# Reworking an antibody Fv against a Brachyspira HMA domain

At the heart of this site is a cysteine in an exposed loop, with a second cysteine three positions further on, where a helix begins. Paired cysteines like these are the usual metal-binding feature of heavy-metal-associated (HMA) domains. The target is an HMA domain-containing protein from Brachyspira, and the binder is an antibody Fv. Both the structures and the outcomes described here came from a prediction model; nothing was measured in a laboratory.

Target, one chain: MKNVTIKIKGMGCQNCVKAVTEELSALDGVSKVNVSLENACAEVEYDESKVSTDKMLDTIKELEYEPSL

Starting design, heavy then light chain: VH: QVQLQESGPGLVKPSETLSLTCTVSGYSISDDSIWGWIRQPPGKGLEWIGSILDGRFKYYNPSLKTRVTISVDTSKNQFSLKLSSVTAADTAVYYCARFNYDFSDPSGLSDDDIHIWGQGTMVTVSS VL: QSALTQPPSASGSPGQSVTISCTGTSSDSRYFDDISWYQQHPGKAPKLMIYEDSKRPSGVPDRFSGSKSGNTASLTVSGLQAEDEADYYCSSLGHKNELVFGGGTKLTVL

The predicted pose of the binder on its target:
Amino acid sequence: MKNVTIKIKGMGCQNCVKAVTEELSALDGVSKVNVSLENACAEVEYDESKVSTDKMLDTIKELEYEPSL
Amino acid sequence: QVQLQESGPGLVKPSETLSLTCTVSGYSISDDSIWGWIRQPPGKGLEWIGSILDGRFKYYNPSLKTRVTISVDTSKNQFSLKLSSVTAADTAVYYCARFNYDFSDPSGLSDDDIHIWGQGTMVTVSS
Amino acid sequence: QSALTQPPSASGSPGQSVTISCTGTSSDSRYFDDISWYQQHPGKAPKLMIYEDSKRPSGVPDRFSGSKSGNTASLTVSGLQAEDEADYYCSSLGHKNELVFGGGTKLTVL
């Protein structure tokens, strides 16, 4: 299990937090997701053999937010 | 202490462009907030036109998107609305507003840290 | 079309309580959160009465209360006074950063 912090710009709502949390948690290999509006980031615990950080970034981009590592 | 003031012409001819400016004092438009334009036709409800998040990300009501441009001038701490090809249906009171989206700070919210509206400006579309 | 549904009118006598509902569509129920309520007197800008479902800004009397259950938010006005006669709007900020308003409820104090 690894941990990553993904910076996320373009989240302007509590419902945005729910959307990012739901979509990241649905990825096979993600075990924990903590999204913070205050810190503009998501903290993710994941199995690197099942999911990549690039897949997480793509997932957040599909929600029309601006992620980076 | 956050204050918003709409300015612009109160009368616009059909087919022309409605142009309004919101001047913000007491807060930077580049900081964590949503800066929105909302309108209300006489005797009707509130309609969101579009918003700017944190001074850069723009969102528009799909029913108006082809006619709406929202822009920012950070040096003047202003954001602006242009609505093209207006008709009588665009006659309304136009409000600018700031919406706070992060309520996780327990240090206390004041009225200035919550949702703040300008006083509104009436725009009439008429020949 | 509004994605938030309010009754067009509500009424009560002075001293009574009135509850105004705001219901999201079932397709959006997962993201029905952070509900605000606005009071608007004729000719005036909307005034924030409730934010984050149930919180009052300073200066708003505690006889205004907000609650949310499932896909329905409620504004309750207790101890009705003549000055409470106004239009009331609910709003939500959706997950695509869209601002949504209910259609409004005209509250009459009889």

Numbering runs sequentially along each chain. Binder residues are labelled heavy or light; all others belong to the target. In the starting design, the heavy chain covered the loop from Gly10 to Gly12 and the nearby Lys9, Glu38 and Glu66. The light chain covered Cys13 and the helix that follows it. Each trial was compared with the baseline, the best design so far.

Trial 1. The substitution was light Tyr31Asn, in CDR-L1. Tyr31 packed on Asn15, Lys18 and Ala19, hydrogen-bonded to Glu22, and made a backbone hydrogen bond to Asn15. The variant scored about level with the baseline, which stayed unchanged. Asn31 kept only a slight touch on Asn15, while light Arg30 now packed on Lys18, which may have made up for part of the loss.

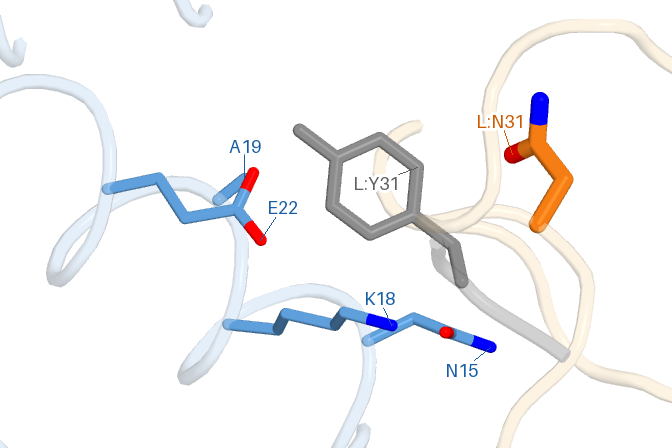
Light Tyr31Asn, old side chain gray and new one orange, with target residues Asn15, Lys18, Ala19 and Glu22 in blue. In every panel, a dashed line is a polar contact in that particular model; the text goes by what most predictions agree on, which may be fewer bonds.

Trial 2. Four substitutions came together: heavy Phe57Trp/Tyr101Asp and light Asp34Ala/Gly94Lys. Phe57 packed on Lys9, Gly10 and Glu66, Tyr101 on Gly12 and Leu37, and Asp34 on Gln14, while Gly94 lay lightly against Cys13, Asn15 and Cys16. The combination scored far below the baseline and was dropped. The model gave no reliable placement, so no new contacts can be read, and the loss can't be assigned to any one change.

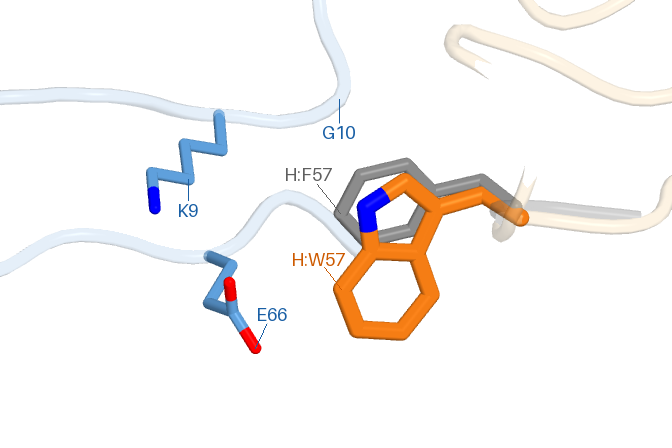
Heavy Phe57Trp, laid onto the earlier design's pose, near Lys9, Gly10 and Glu66.

Trial 3. Light Asn97Met changed a CDR-L3 residue whose side chain hydrogen-bonded to the backbone of Gly10 and Gly12. It was a far poorer predicted binder, and the baseline stood. The pose was too uncertain to show what Met97 touched. A likely reason is that methionine's nonpolar side chain could not replace those hydrogen bonds.

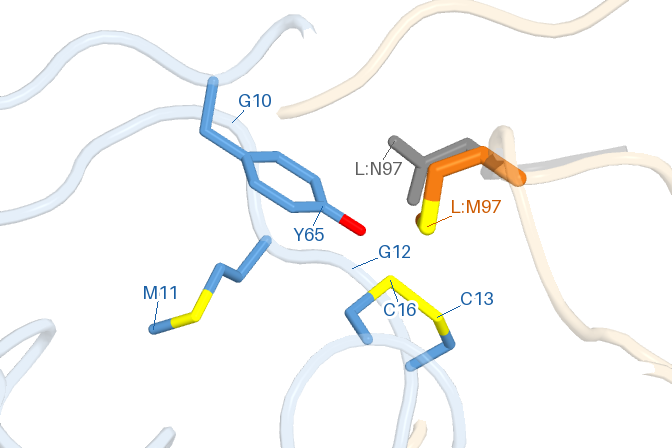
Light Asn97Met, laid onto the earlier design's pose, beside the loop from Gly10 to Cys13, with Cys16 and Tyr65.

Trial 4. Light Asp33Arg reversed a charge in CDR-L1. Asp33 formed a salt bridge with Lys18 and a backbone hydrogen bond to Asn15. The substitution was expected to reduce affinity sharply, and it was not kept. No trustworthy pose emerged, but arginine would probably have set a positive charge against Lys18 where there had been an attraction.

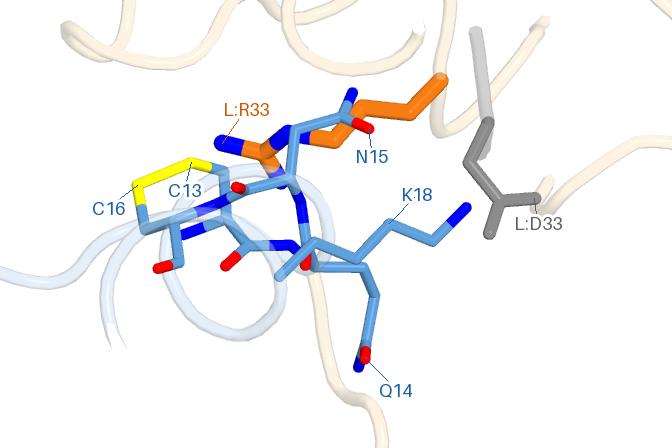
Light Asp33Arg, laid onto the earlier design's pose, near Lys18, Asn15 and neighbouring target residues.

Trial 5. Heavy Arg56Glu reversed a charge in CDR-H2. Arg56 sat between two opposite influences, a salt bridge with Glu66 and the like charge of Lys9. The variant was a better predicted binder and became the new baseline. Glu56 held no lasting contact of its own, heavy Asp102 gained a side-chain hydrogen bond to the backbone of Glu38, and heavy Ile34 lost its packing on Gly12. Relief from the repulsion with Lys9 may explain the gain.

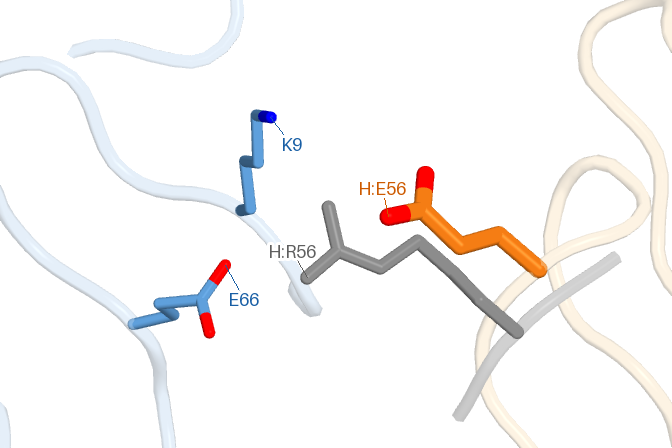
Heavy Arg56Glu, with target residues Lys9 and Glu66.

Trial 6. Heavy Lys58Ile was combined with light Arg30Gln/Tyr31Asn/Gly94Ser. Lys58 had no lasting contact; Arg30 lay lightly against Lys18, Glu22 and Glu23; Tyr31 packed on Asn15, Lys18 and Ala19; and Gly94 grazed Cys13, Asn15 and Cys16. Together they scored above the baseline, and all four were carried forward. Asn31 kept the backbone hydrogen bond to Asn15, Gln30 lightly touched Asn15 and Lys18, and Ser94 matched the glycine's contacts. Heavy Asp102 lost its contacts with Leu37 and the Glu38 backbone, and Glu56 now lay near the like-charged Glu66. The contacts don't explain the gain, and no single change can be credited.

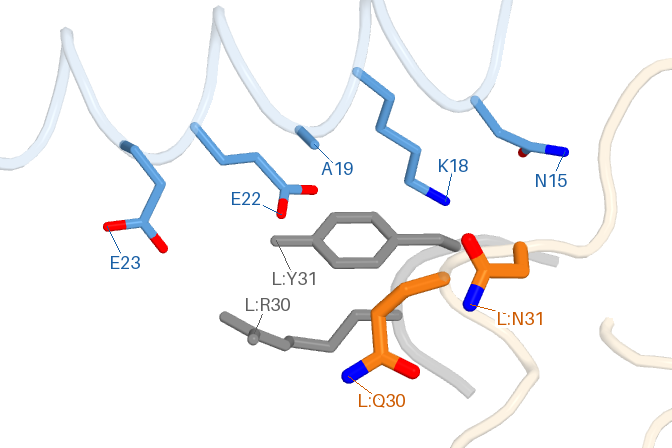
Light Tyr31Asn and Arg30Gln, with Asn15, Lys18, Ala19, Glu22 and Glu23.

Trial 7. Heavy Leu53Arg joined light Asp34Asn/Ser94Trp/Asn97Trp. Leu53 packed on Gly10 and Gly12, Asp34 packed on Gln14, Ser94 made light contact around Cys13, and Asn97 hydrogen-bonded to the backbone of Gly10 and Gly12. The set was expected to hurt badly, and the baseline held. With no dependable pose, the new contacts are unknown; two bulky tryptophans in CDR-L3 may have crowded the loop, but the changes were not separated.

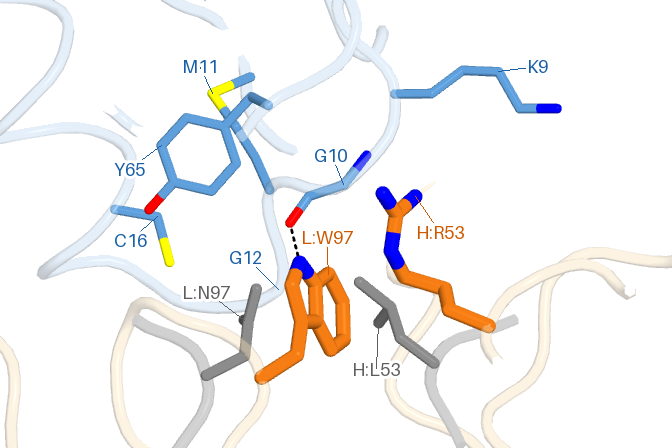
Light Asn97Trp and heavy Leu53Arg, around target residues Lys9 to Gly12, Cys16 and Tyr65.

Trial 8. Heavy Leu53Asp replaced the CDR-H2 leucine that packed on Gly10 and Gly12. It scored far below the baseline and was set aside. The model could not place it with confidence. Aspartate is smaller, charged and poorly suited to nonpolar packing, which probably accounts for the drop.

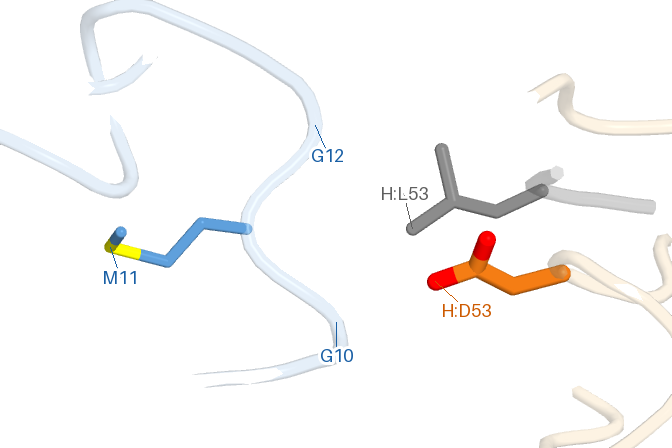
Heavy Leu53Asp, with Gly10, Met11 and Gly12.

Trial 9. Light Ser94Gly returned this CDR-L3 position to its starting residue. Ser94 only grazed Cys13, Asn15 and Cys16. The variant was a far poorer predicted binder, so serine stayed. Gly94 made the same light contacts, but light Leu93 lost its packing on Cys13, and heavy Asp105 came near the like-charged Glu38. Earlier baselines had carried this glycine, so its cost may depend on the changes made since; the contacts don't settle it.

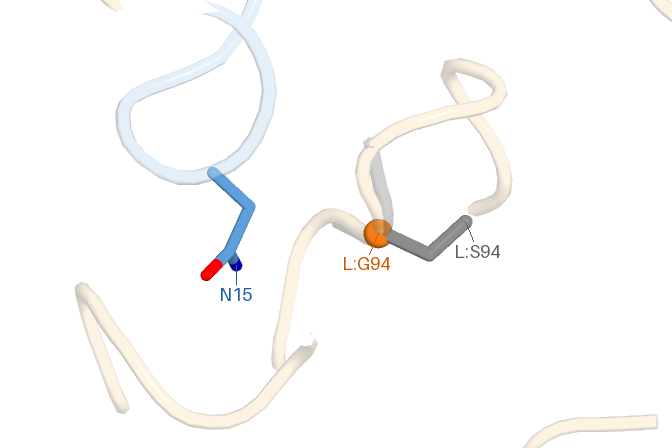
Light Ser94Gly, with target residue Asn15.

Trial 10. The substitutions were heavy Leu53Tyr/Asp102Asn and light Ser29Trp/His95Val. Leu53 packed on Gly10 and Gly12, and Asp102 on Glu38. Ser29 grazed Lys18, while His95 packed on Asn15 and Ala19 and made a backbone hydrogen bond to Tyr65. The combination was expected to reduce affinity greatly, and none of it was kept. Its pose was unresolved, leaving neither new contacts nor a way to share out the blame.

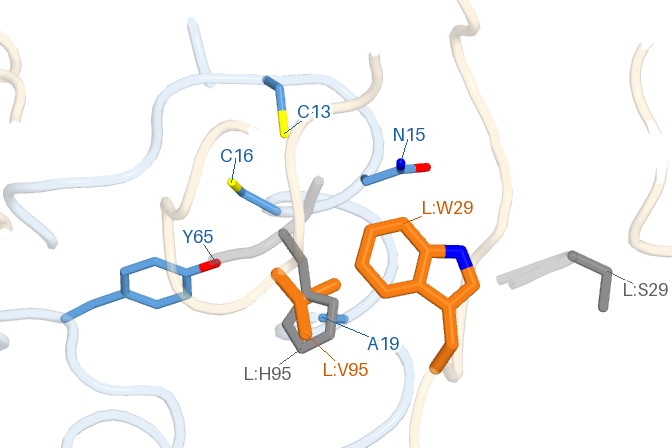
Light His95Val and Ser29Trp, near Cys13, Asn15, Cys16, Ala19 and Tyr65.

Trial 11. Heavy Asp32Arg changed a CDR-H1 residue that had no lasting contact with the target. It scored above the baseline and was carried forward. The Arg32 side chain hydrogen-bonded to the backbone of Leu37 and Glu38. Light Gln30 also packed on Ala19, and light Phe32 gained a backbone hydrogen bond to Asn15. Arginine's length and its positive charge, close to acidic Glu38, probably suited this spot better than aspartate.

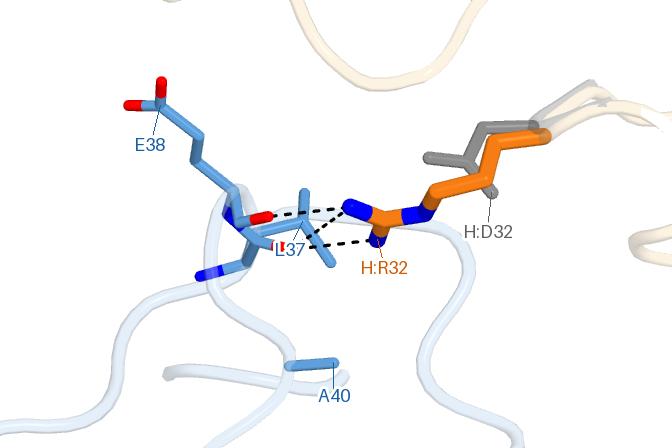
Heavy Asp32Arg, with Leu37, Glu38 and Ala40.

Trial 12. Light Ser92Thr altered a CDR-L3 residue that lightly touched Asn15. The predicted outcome was essentially unchanged, and the baseline stayed. Thr92 did form a hydrogen bond to Asn15, but the two side chains are both small and carry a hydroxyl, so a modest effect is unsurprising.

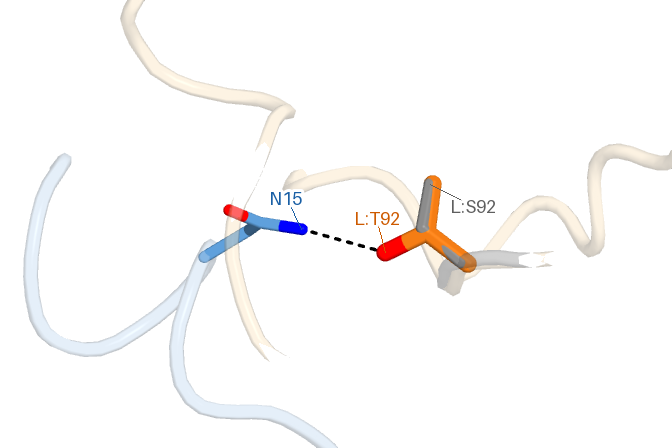
Light Ser92Thr, with target residue Asn15.

Trial 13. Heavy Phe103Tyr added a hydroxyl in CDR-H3, at a position without lasting target contact. It ranked level with the baseline, which was retained. Tyr103 made no lasting contact either, consistent with a residue that matters little to the interface.

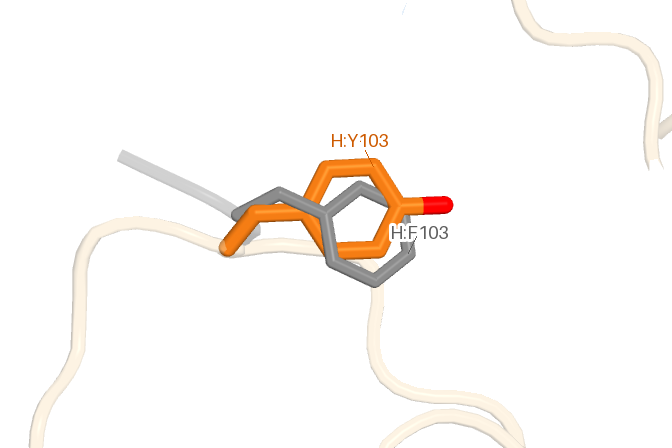
Heavy Phe103Tyr, with no target residue close enough to be drawn.

Trial 14. Heavy Leu53Arg was tried alone, replacing the leucine packed on Gly10 and Gly12. It was a far poorer predicted binder and was rejected. Arg53 packed on Gly10, Met11 and Gly12, and its side chain hydrogen-bonded to the backbone of Met11. However, heavy Arg32 lost its bond to the Glu38 backbone, and heavy Ile34 its packing on Gly12. The larger, charged side chain seems to have disturbed its neighbours by more than it gained.

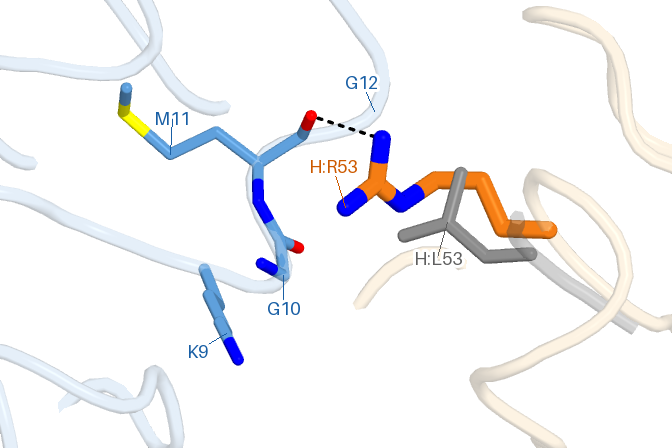
Heavy Leu53Arg, with Lys9, Gly10, Met11 and Gly12.

Trial 15. Heavy Phe57Glu removed the CDR-H2 aromatic ring that packed on Lys9, Gly10 and Glu66. The change was expected to hurt severely, so phenylalanine stayed. Glu57 lost that packing and placed a negative charge near Glu66, and repulsion there probably added to the cost.

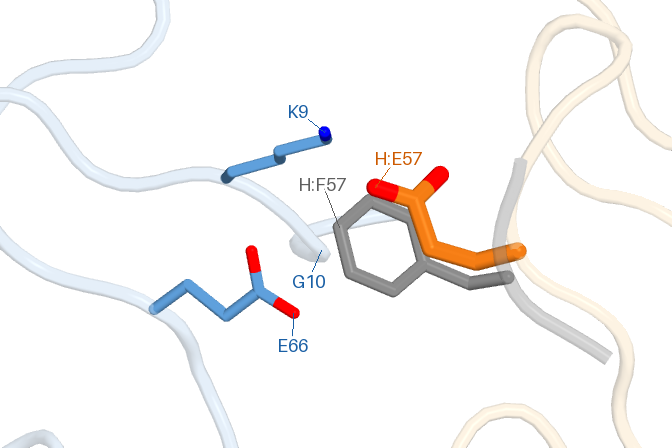
Heavy Phe57Glu, with Lys9, Gly10 and Glu66.

Trial 16. Heavy Tyr59Lys changed a CDR-H2 residue that lightly touched Gly10. It scored far below the baseline and went no further. Lys59 formed a salt bridge with Glu64, yet heavy Leu53 lost its packing on Gly12. One favourable charge pair apparently did not make up for losing the aromatic ring and that nearby packing.

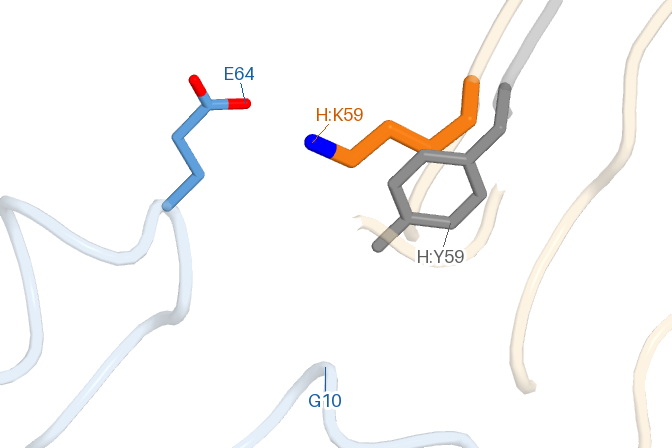
Heavy Tyr59Lys, with Gly10 and Glu64.

Trial 17. Heavy Phe57Ile kept a nonpolar side chain where phenylalanine packed on Lys9, Gly10 and Glu66. It was a poorer predicted binder, and the baseline remained. Ile57 packed only on Lys9, and heavy Leu53 again lost its packing on Gly12. The smaller, non-aromatic side chain probably covered too little of the surface.

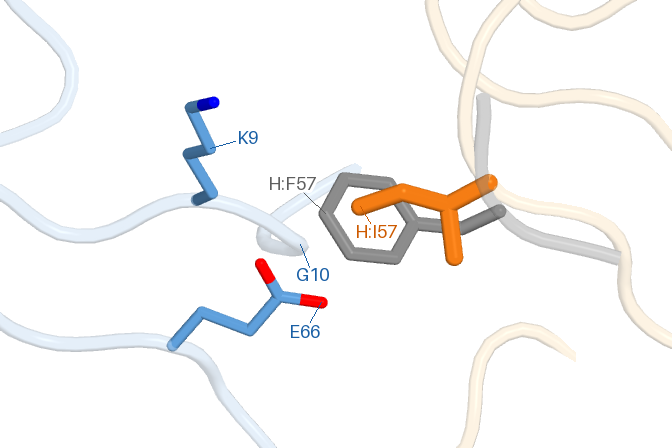
Heavy Phe57Ile, with Lys9, Gly10 and Glu66.

Trial 18. Heavy Ser104Asn changed a CDR-H3 residue packed on Glu38. The result was about equal to the baseline, so serine was kept. Asn104 barely reached Glu38, suggesting that this contact contributed little.

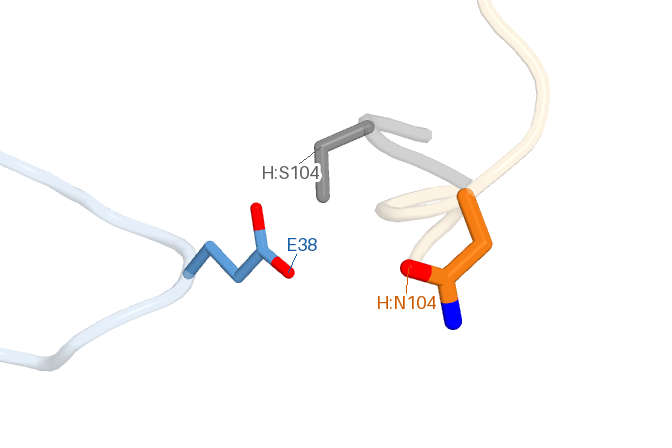
Heavy Ser104Asn, with target residue Glu38.

The overall best was therefore the baseline set in trial 11, a far better predicted binder than the start. It carries heavy Asp32Arg/Arg56Glu/Lys58Ile and light Arg30Gln/Tyr31Asn/Gly94Ser.

Final design, heavy then light chain: VH: QVQLQESGPGLVKPSETLSLTCTVSGYSISDRSIWGWIRQPPGKGLEWIGSILDGEFIYYNPSLKTRVTISVDTSKNQFSLKLSSVTAADTAVYYCARFNYDFSDPSGLSDDDIHIWGQGTMVTVSS VL: QSALTQPPSASGSPGQSVTISCTGTSSDSQNFDDISWYQQHPGKAPKLMIYEDSKRPSGVPDRFSGSKSGNTASLTVSGLQAEDEADYYCSSLSHKNELVFGGGTKLTVL

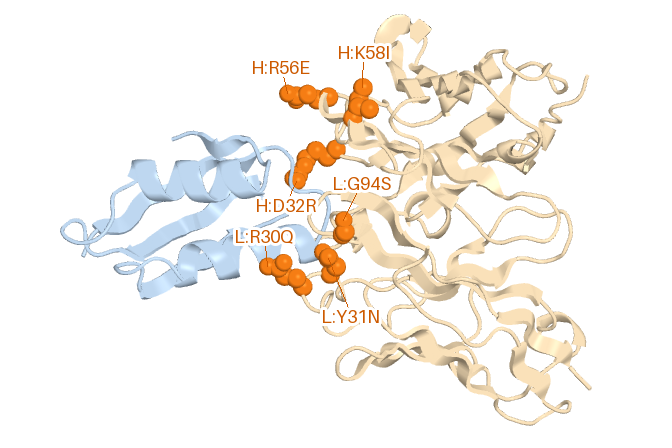
The whole final complex, target pale blue and binder pale orange, with side chains that differ from the start as orange spheres.

What does this target want from a binder? The predictions favor a compact, nonpolar side chain at heavy 53, against Gly10 and Gly12: leucine held up, while arginine and aspartate each failed alone. Heavy 57 wants an aromatic ring over Lys9, Gly10 and Glu66. Phenylalanine beat isoleucine and, by more, glutamate; tryptophan was tried only in a combination. Tyrosine is favored over lysine at heavy 59.

Charge needs care. Arginine at heavy 32 suits the backbone around Leu37 and Glu38, whereas at heavy 56, near Lys9, glutamate did better than arginine. On the light chain, Asp33 should stay acidic to pair with Lys18, and Asn97 should stay polar to hold the backbone of Gly10 and Gly12. Serine is favored at light 94, at least in the later baseline.

Heavy 103, heavy 104 and light 92 tolerated the similar residues tried, and light 31 tolerated asparagine. Heavy Tyr101 and light His95 make broad contacts but were changed only in failed combinations, so their own importance remains open. The main things to avoid are charge on the glycine surface, lost aromatic packing beside Lys9, and like charges facing Lys18.